A lysine on one of the target's helices stands out in this site, with a glutamate nearby on one side and a patch of leucines and phenylalanines on the other. The target is an XRE family transcriptional regulator from Chitinophaga, possibly a single domain of it.

Target sequence: MNIGKAIQTLRTKKNITQKELAEKIGITQTGLSYIETGVKHPSENSLEKIANALGSSVAFIKLASLDLDKDVPQDKRAEFDELFPDFVATMQRLLIN

The starting design is a 90-residue minibinder that meets the target with its first two helices and its N-terminal loop.

Starting sequence: MDELFEIFNVKTAIRFLKFFIELILEGNSTEYERELLYDLAKSLVKYMDEKDEDDDEEVVEFRKALDGKKKINAEKIIKFVEKFIEKFEE

Structure prediction before any mutation:
């Protein structure tokens, strides 16, 4: 899951419109749409504002955006899954459901 | 951020940091993972300052290594995390 998708999912779960979030963090709705669709990568400053506006943290959003197939080496994946069972399901529950 | 720390309690968060620090030391990390490591460590320190969690040996060691200070800049956190890995890789 990319970071834009994670932001969109969390915003939707909290019932905040794209317009409302954009206004709250001081950017255009079009700018936020580009961030959420992956057209534009958010700056760290924007990401901090987004996280605060959503009652979350930059760490959580980045953690939820983690792509296990890309970000965890294949030879470490079994160790990761043993240490953090149900990681994907847990992140989806916190973001989506 | 209640639900994150219900699942990623302080002990689990420290273990998560250790896992990604090992990736950095092995040269298998991405810039995204380094940024995640930094942000997670920063959030953990802030959470620990707001909560009094003191029984777990790993937690006590982590807090002591941060010099007991509450306001630590990002660069110090990253250097601390890197040195923390050296202790566990022997």
């Amino acid at each position: 899951m990319n970071i834009g998708k994670a932001i969109q999912t969390l915003r939707t779960k909290k019932n905040i419109t794209q317009k409302e979030l954009a206004e709250k963090i001081g950017i255009t709705q079009t700018g936020l749409s580009y961030i959420e669709t992956g057209v534009k990568h958010p700056s760290e400053n924007s990401l901090e504002k987004i996280a605060n506006a959503l009652g979350s943290s930059v760490a959580f959003i980045k953690l939820a955006s983690l792509d296990l197939d890309k970000d965890v080496p294949q030879d470490k994946r079994a160790e990761f899954d043993e240490l953090f069972p149900d990681f994907v399901a847990t992140m989806q529950r916190l973001l989506i459901n | 951020m209640d639900e994150l720390f219900e699942i990623f309690n302080v002990k689990t968060a420290i273990r998560f940091l250790k896992f990604f620090i090992e990736l950095i030391l092995e040269g298998n990390s991405t810039e995204y993972e380094r940024e995640l490591l930094y942000d997670l460590a920063k959030s953990l320190v802030k959470y620990m300052d707001e909560k009094d969690e003191d029984d777990d040996e790993e937690v006590v060691e982590f807090r002591k290594a941060l010099d007991g200070k509450k306001k630590i800049n990002a660069e110090k956190i990253i250097k601390f995390v890197e040195k923390f890995i050296e202790k566990f890789e022997e």

All structures and binding effects described here are computed, and none has been measured. Each mutant is built on and compared with the working design, the best one so far.

What happens with E33→I + V81→A? Binder E33, in helix 2, lies against the similarly charged target D71, while V81, in helix 4, has no lasting target contact.

Prediction: The calculation favors this mutant, and it becomes the working design. I33 still rests on D71, A81 stays out of the interface, and binder T30 gains a hydrogen bond to D71. Relief of charge repulsion is the likely reason, though neither substitution is tested alone.

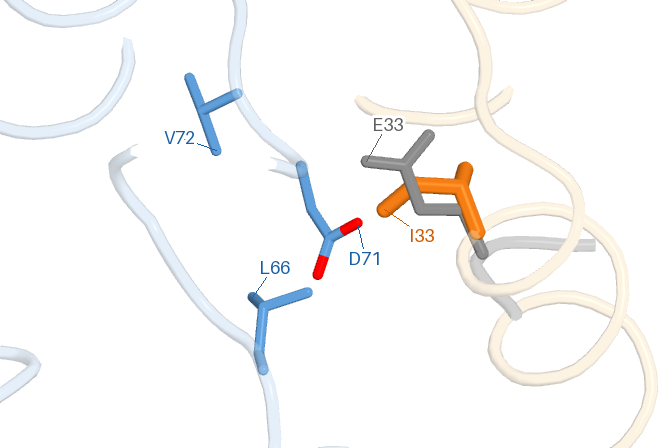
E33→I beside target L66, D71 and V72, with the old side chain gray, the new one orange and target residues blue. Dashes in these pictures mark polar contacts in a single prediction; only those that persist from model to model count as bonds in the text.

How does E35→R fare? In the working design, this helix 2 glutamate only grazes target K62.

Prediction: The charge reversal is favored and carried forward. R35 makes only glancing contact with target E44 and K62, so the benefit may come from a better charge balance near E44.

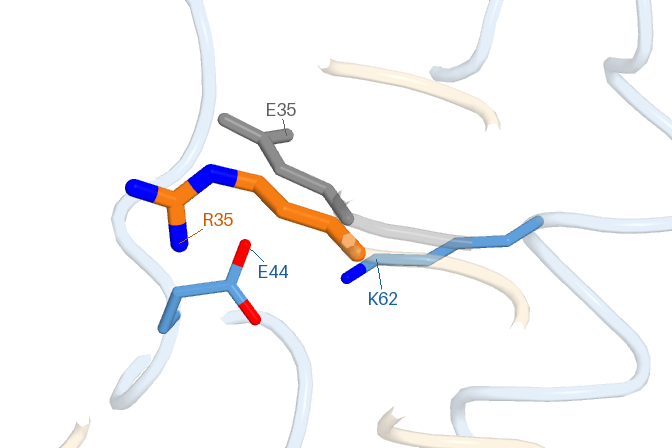
E35→R with target E44 and K62.

What comes of I7→Y + E22→Q? Binder I7, in the N-terminal loop, leans on target F60 and L94, and E22, in helix 1, sits near the negative charge of target E79.

Prediction: The pair is favored, and both join the working design. Y7 lies against target F87, T90 and M91, while Q22 brushes target K76. A larger ring on a mostly hydrophobic surface could help, as could removing the repulsion with E79.

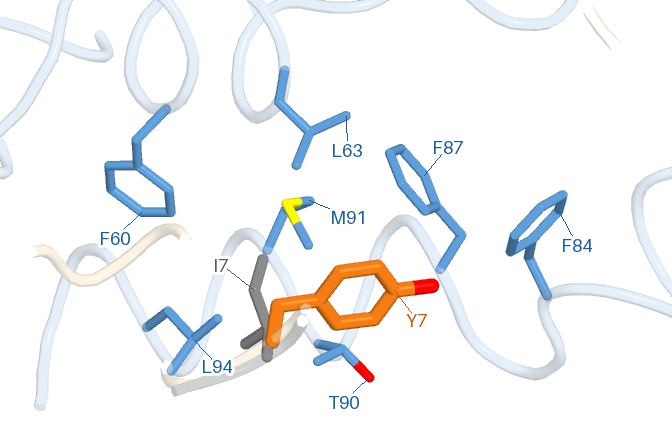
I7→Y among target F60, L63, F84, F87, T90, M91 and L94.

What about F16→M + N28→R? Binder F16, in helix 1, nestles against target L63 and F84, and loop residue N28 just reaches target P73.

Prediction: The calculation is indifferent, and the working design stays. M16 keeps both hydrophobic partners and adds target F87. R28 forms a salt bridge with target D75 but approaches the positive target K76, so gains and costs may cancel.

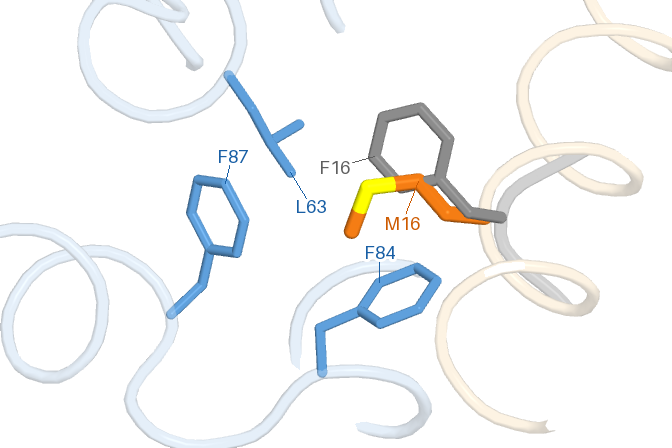
F16→M with target L63, F84 and F87.

How does D2→N + D39→S + S43→Q compare? Binder D2, in the N-terminal loop, hydrogen-bonds to target S57. In helix 2, D39 touches target V58 and A59 and forms a salt bridge with K62 close to E44, while S43 skims target S57 and A59.

Prediction: The mutant is neither favored nor disfavored, and is set aside. S39 hydrogen-bonds to K62, and Q43 supplies the bond to S57 that N2 gives up. This looks like an even exchange of polar contacts.

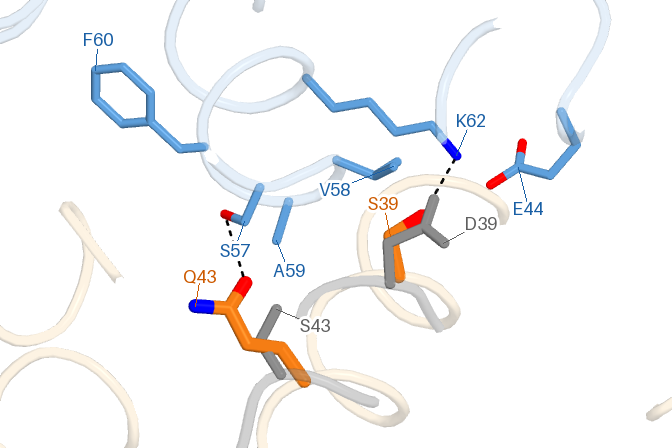
D39→S + S43→Q with target E44, S57, V58, A59, F60 and K62.

What is the effect of D2→L + L23→E? Binder D2 contacts target S56 and S57, and L23, in helix 1, rests on target P73 and K76.

Prediction: The calculation disfavors the pair, which is dropped. E23 gains a salt bridge with K76, but L2 has no stable partner and its loop neighbors lose contacts. The new charge pair may not make up for a looser loop.

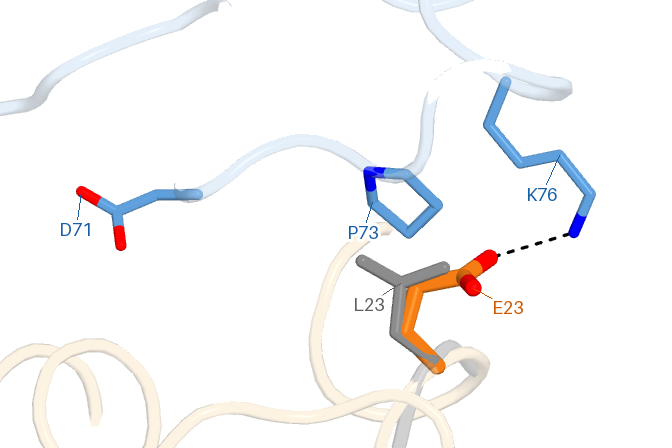
L23→E near target D71, P73 and K76.

What does Y32→F do on its own? This helix 2 tyrosine hydrogen-bonds to the backbone of target K62 and lies against K62, S65, L66 and D71.

Prediction: It is disfavored, so the tyrosine stays. Without the hydroxyl, F32 loses the hydrogen bond and the D71 contact, which plausibly explains the cost in this setting.

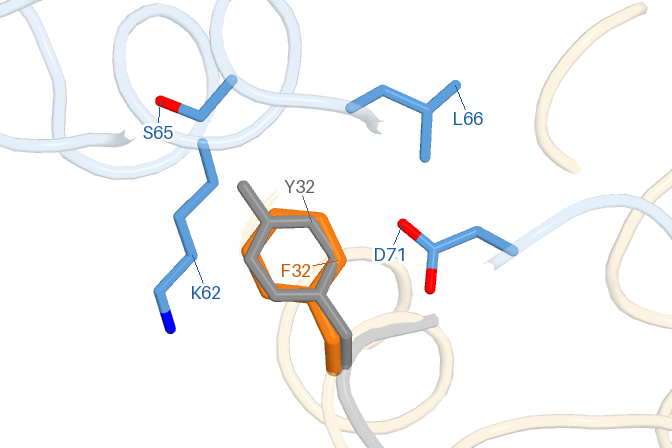
Y32→F with target K62, S65, L66 and D71.

How does R15→S compare? Binder R15, in helix 1, lies along target L83 and F84.

Prediction: The calculation shows no clear preference, and the working design keeps its arginine. The shorter S15 still meets F84 but no longer L83, which suggests that this contact with L83 contributes little.

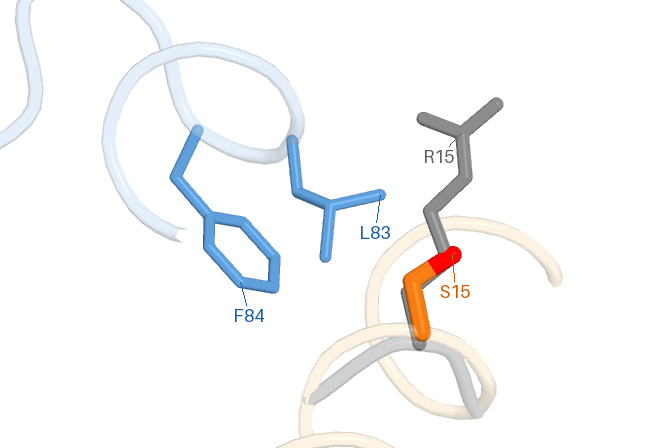
R15→S with target L83 and F84.

What do Y32→F + S43→Q do together? Binder Y32 bonds to the backbone of target K62 and also touches S65, L66 and D71, while binder S43 lightly touches target S57 and A59.

Prediction: This mutant is disfavored and left behind. F32 again lacks the backbone bond and the D71 contact, and Q43 only skims the target, apparently offering no compensation.

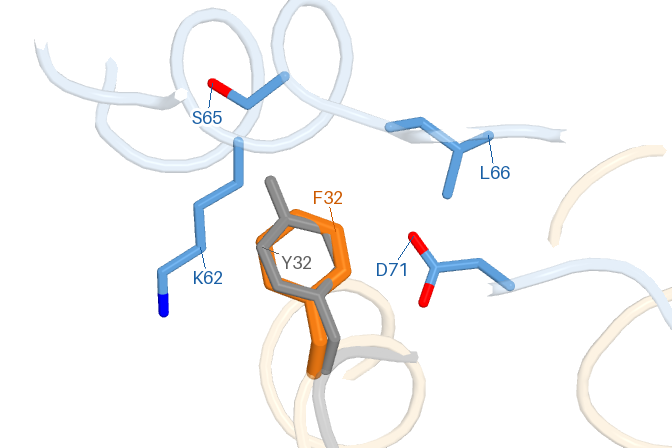
Y32→F in the double mutant, with target K62, S65, L66 and D71.

What follows from E3→F + L4→H + N28→I, all in binder loops? E3 forms salt bridges with target K13 and K14, hydrogen-bonds to S56 and touches F60. Binder L4 sits on target A59 and F60, and N28 grazes target P73.

Prediction: The calculation strongly disfavors the trio, and none is kept. I28 reaches target K76, but neither F3 nor H4 holds on to the target, and binder D2 loses its hydrogen bond. Release of the N-terminal loop is the probable cause.

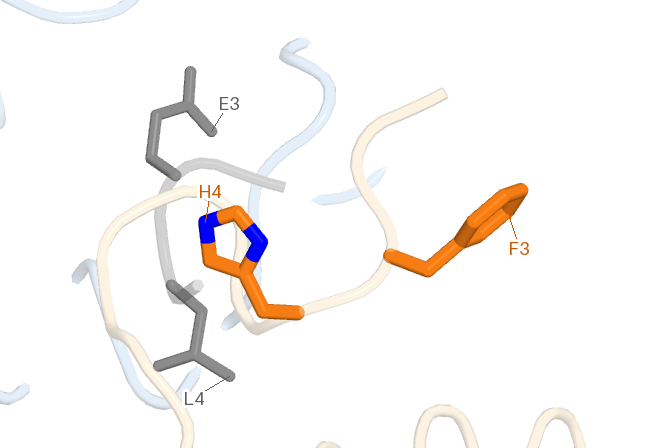
E3→F + L4→H, with the old binder laid onto the new pose and no target residue near enough to draw.

What happens with M1→S + Y32→F + D39→S? The binder's M1 brushes target G55, Y32 bonds to the backbone of target K62, and D39 pairs with that lysine's charge near target E44.

Prediction: The calculation strongly favors the trio, which becomes the working design. S1 finds no lasting partner, F32 retains target D71 this time, and S39 hydrogen-bonds to K62 without placing a negative charge near E44. The N-terminal loop also resettles: binder Y7 bonds to target S56, and E3 loses its salt bridges. Neither Y32→F nor D39→S appears in an earlier favored mutant, so the gain may depend on the combination or on M1→S, which is not tested alone.

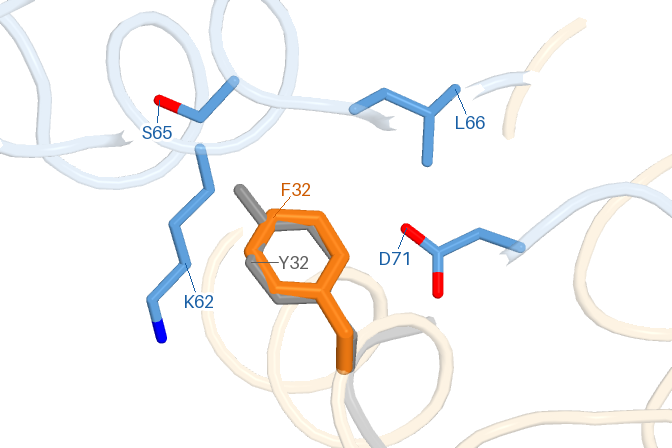
Y32→F in the triple mutant, with target K62, S65, L66 and D71.

How does I33→L fare? The binder's isoleucine lies against target D71.

Prediction: The substitution is strongly disfavored, and I33 remains. L33 only grazes target L66 and D71, and the N-terminal loop loses contacts. Isoleucine branches nearer the backbone and may fit better, although the local contacts hardly explain so large an effect.

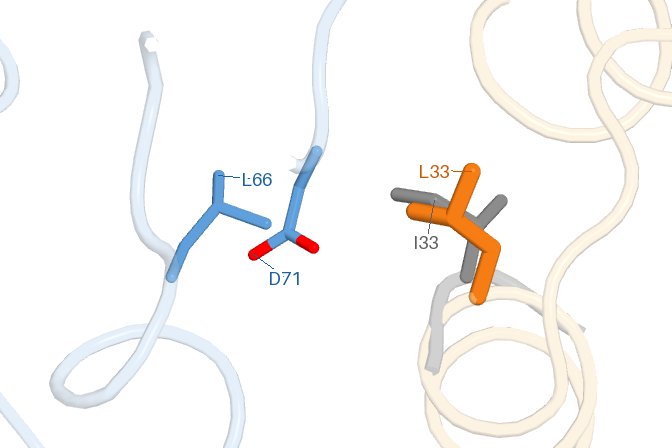
I33→L beside target L66 and D71.

What of N28→R + S43→Q + K71→D? Binder N28 now rests on target P73, S43 skims target S57 and A59, and the binder's loop residue K71 has no lasting target contact.

Prediction: Disfavored by the calculation, this mutant goes no further. R28 again sits near both target D75 and K76, Q43 meets S57, and the binder's new D71 stays out of the interface. Repulsion from K76 may offset the salt bridge to D75, but the contacts single out no cause.

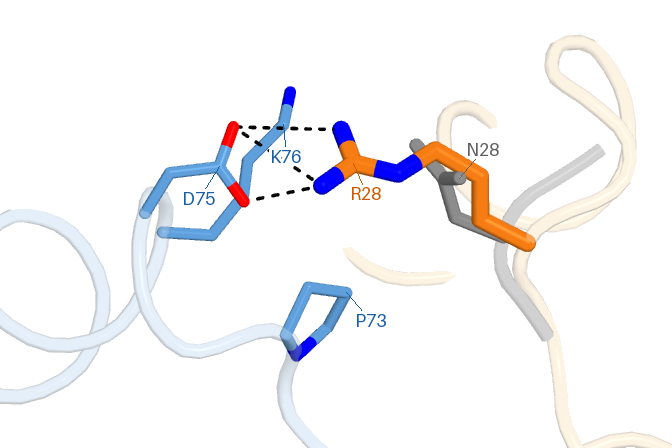
N28→R with target P73, D75 and K76.

What does F16→M do alone? The binder's ring now touches target L63, F84 and F87.

Prediction: It is strongly disfavored, and F16 stays. M16 reaches the same residues, while the N-terminal loop loses contacts. A flexible chain may fill this aromatic patch less well than a ring. The earlier neutral result with N28→R suggests that the cost depends on the rest of the binder.

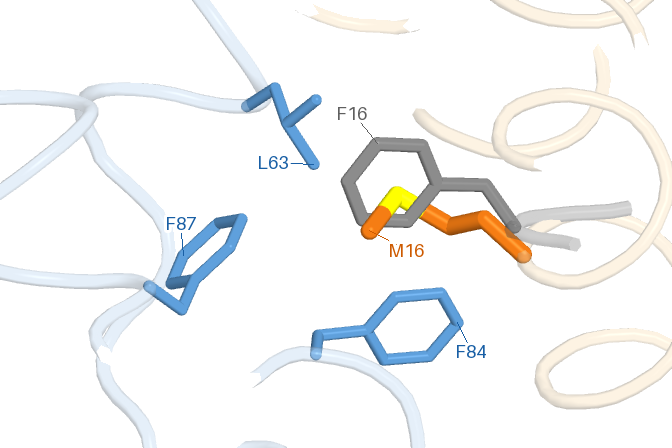
F16→M as a single substitution, with target L63, F84 and F87.

How does E26→K + K42→Y compare? Binder E26, in helix 1, forms a salt bridge with target K76, and K42, in helix 2, forms one with target E48.

Prediction: The calculation strongly disfavors the pair, so neither is adopted. K26 faces K76 with a like charge, and Y42 finds no stable partner. The broken charge pairs probably account for this, in unknown shares.

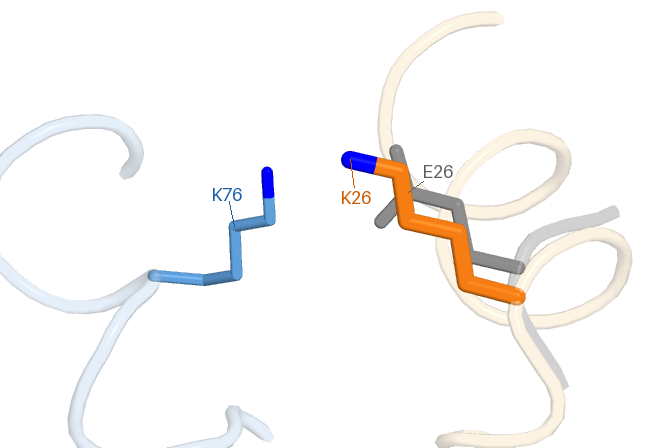
E26→K beside target K76.

What results from F16→H + F32→E? Binder F16 contacts target L63, F84 and F87, and F32 lies across target K62, S65, L66 and D71.

Prediction: This mutant is strongly disfavored and discarded. H16 loses F87, while E32 gives up the ring's packing, touches the target's M1 and brings a negative charge near target D71. These more polar side chains seem a poor match for the two surfaces, though their effects are not separated.

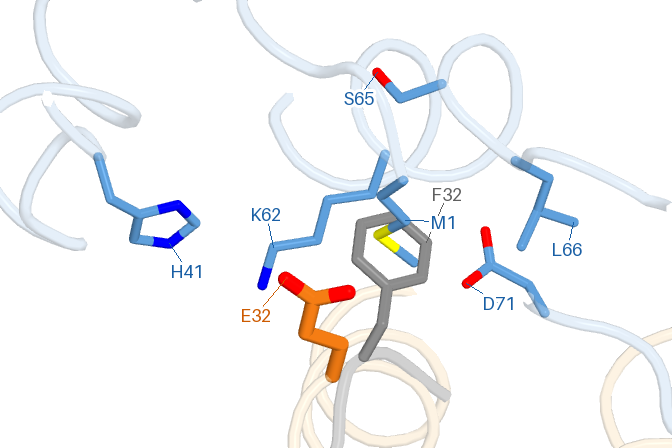
F32→E with target M1, H41, K62, S65, L66 and D71.

The best design overall carries M1→S + I7→Y + E22→Q + Y32→F + E33→I + E35→R + D39→S + V81→A. The calculation strongly favors it over the start and models its interface with confidence.

Final sequence: SDELFEYFNVKTAIRFLKFFIQLILEGNSTEFIRRLLYSLAKSLVKYMDEKDEDDDEEVVEFRKALDGKKKINAEKIIKFAEKFIEKFEE

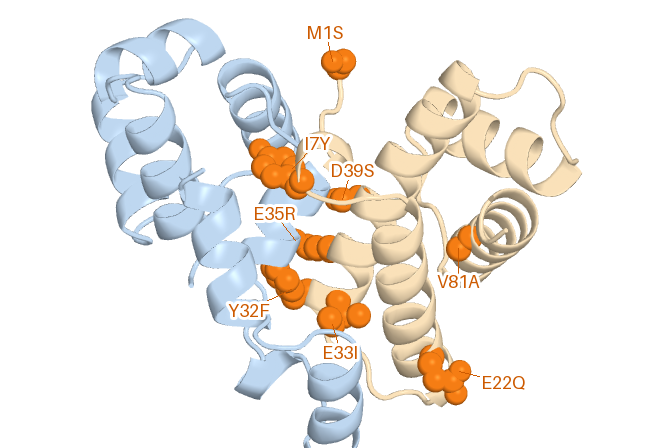
The whole final complex, with the target pale blue, the binder pale orange and the side chains that differ from the start as orange spheres.

For this target, the predictions favor a hydrophobic center on the binder. F16 sits on target L63, F84 and F87, with binder F8, F19, F20 and L36 extending the contact. Position 32 is best aromatic, the choice of tyrosine or phenylalanine depending on the other substitutions, and position 33 prefers isoleucine to leucine. The N-terminal loop seems to need its hold on the target, through binder D2, L4 and Y7.

Around that center, the predictions favor matched charges: binder E26 opposite target K76, K42 opposite target E48, and R35 near target E44. The best design is uncharged at positions 22, 33 and 39, where acids would face target E79, D71 and E44. What to avoid, according to the calculation, is breaking the salt bridges at positions 26 and 42, giving up the hydrophobic rings at 16 and 32, and loosening the N-terminal loop.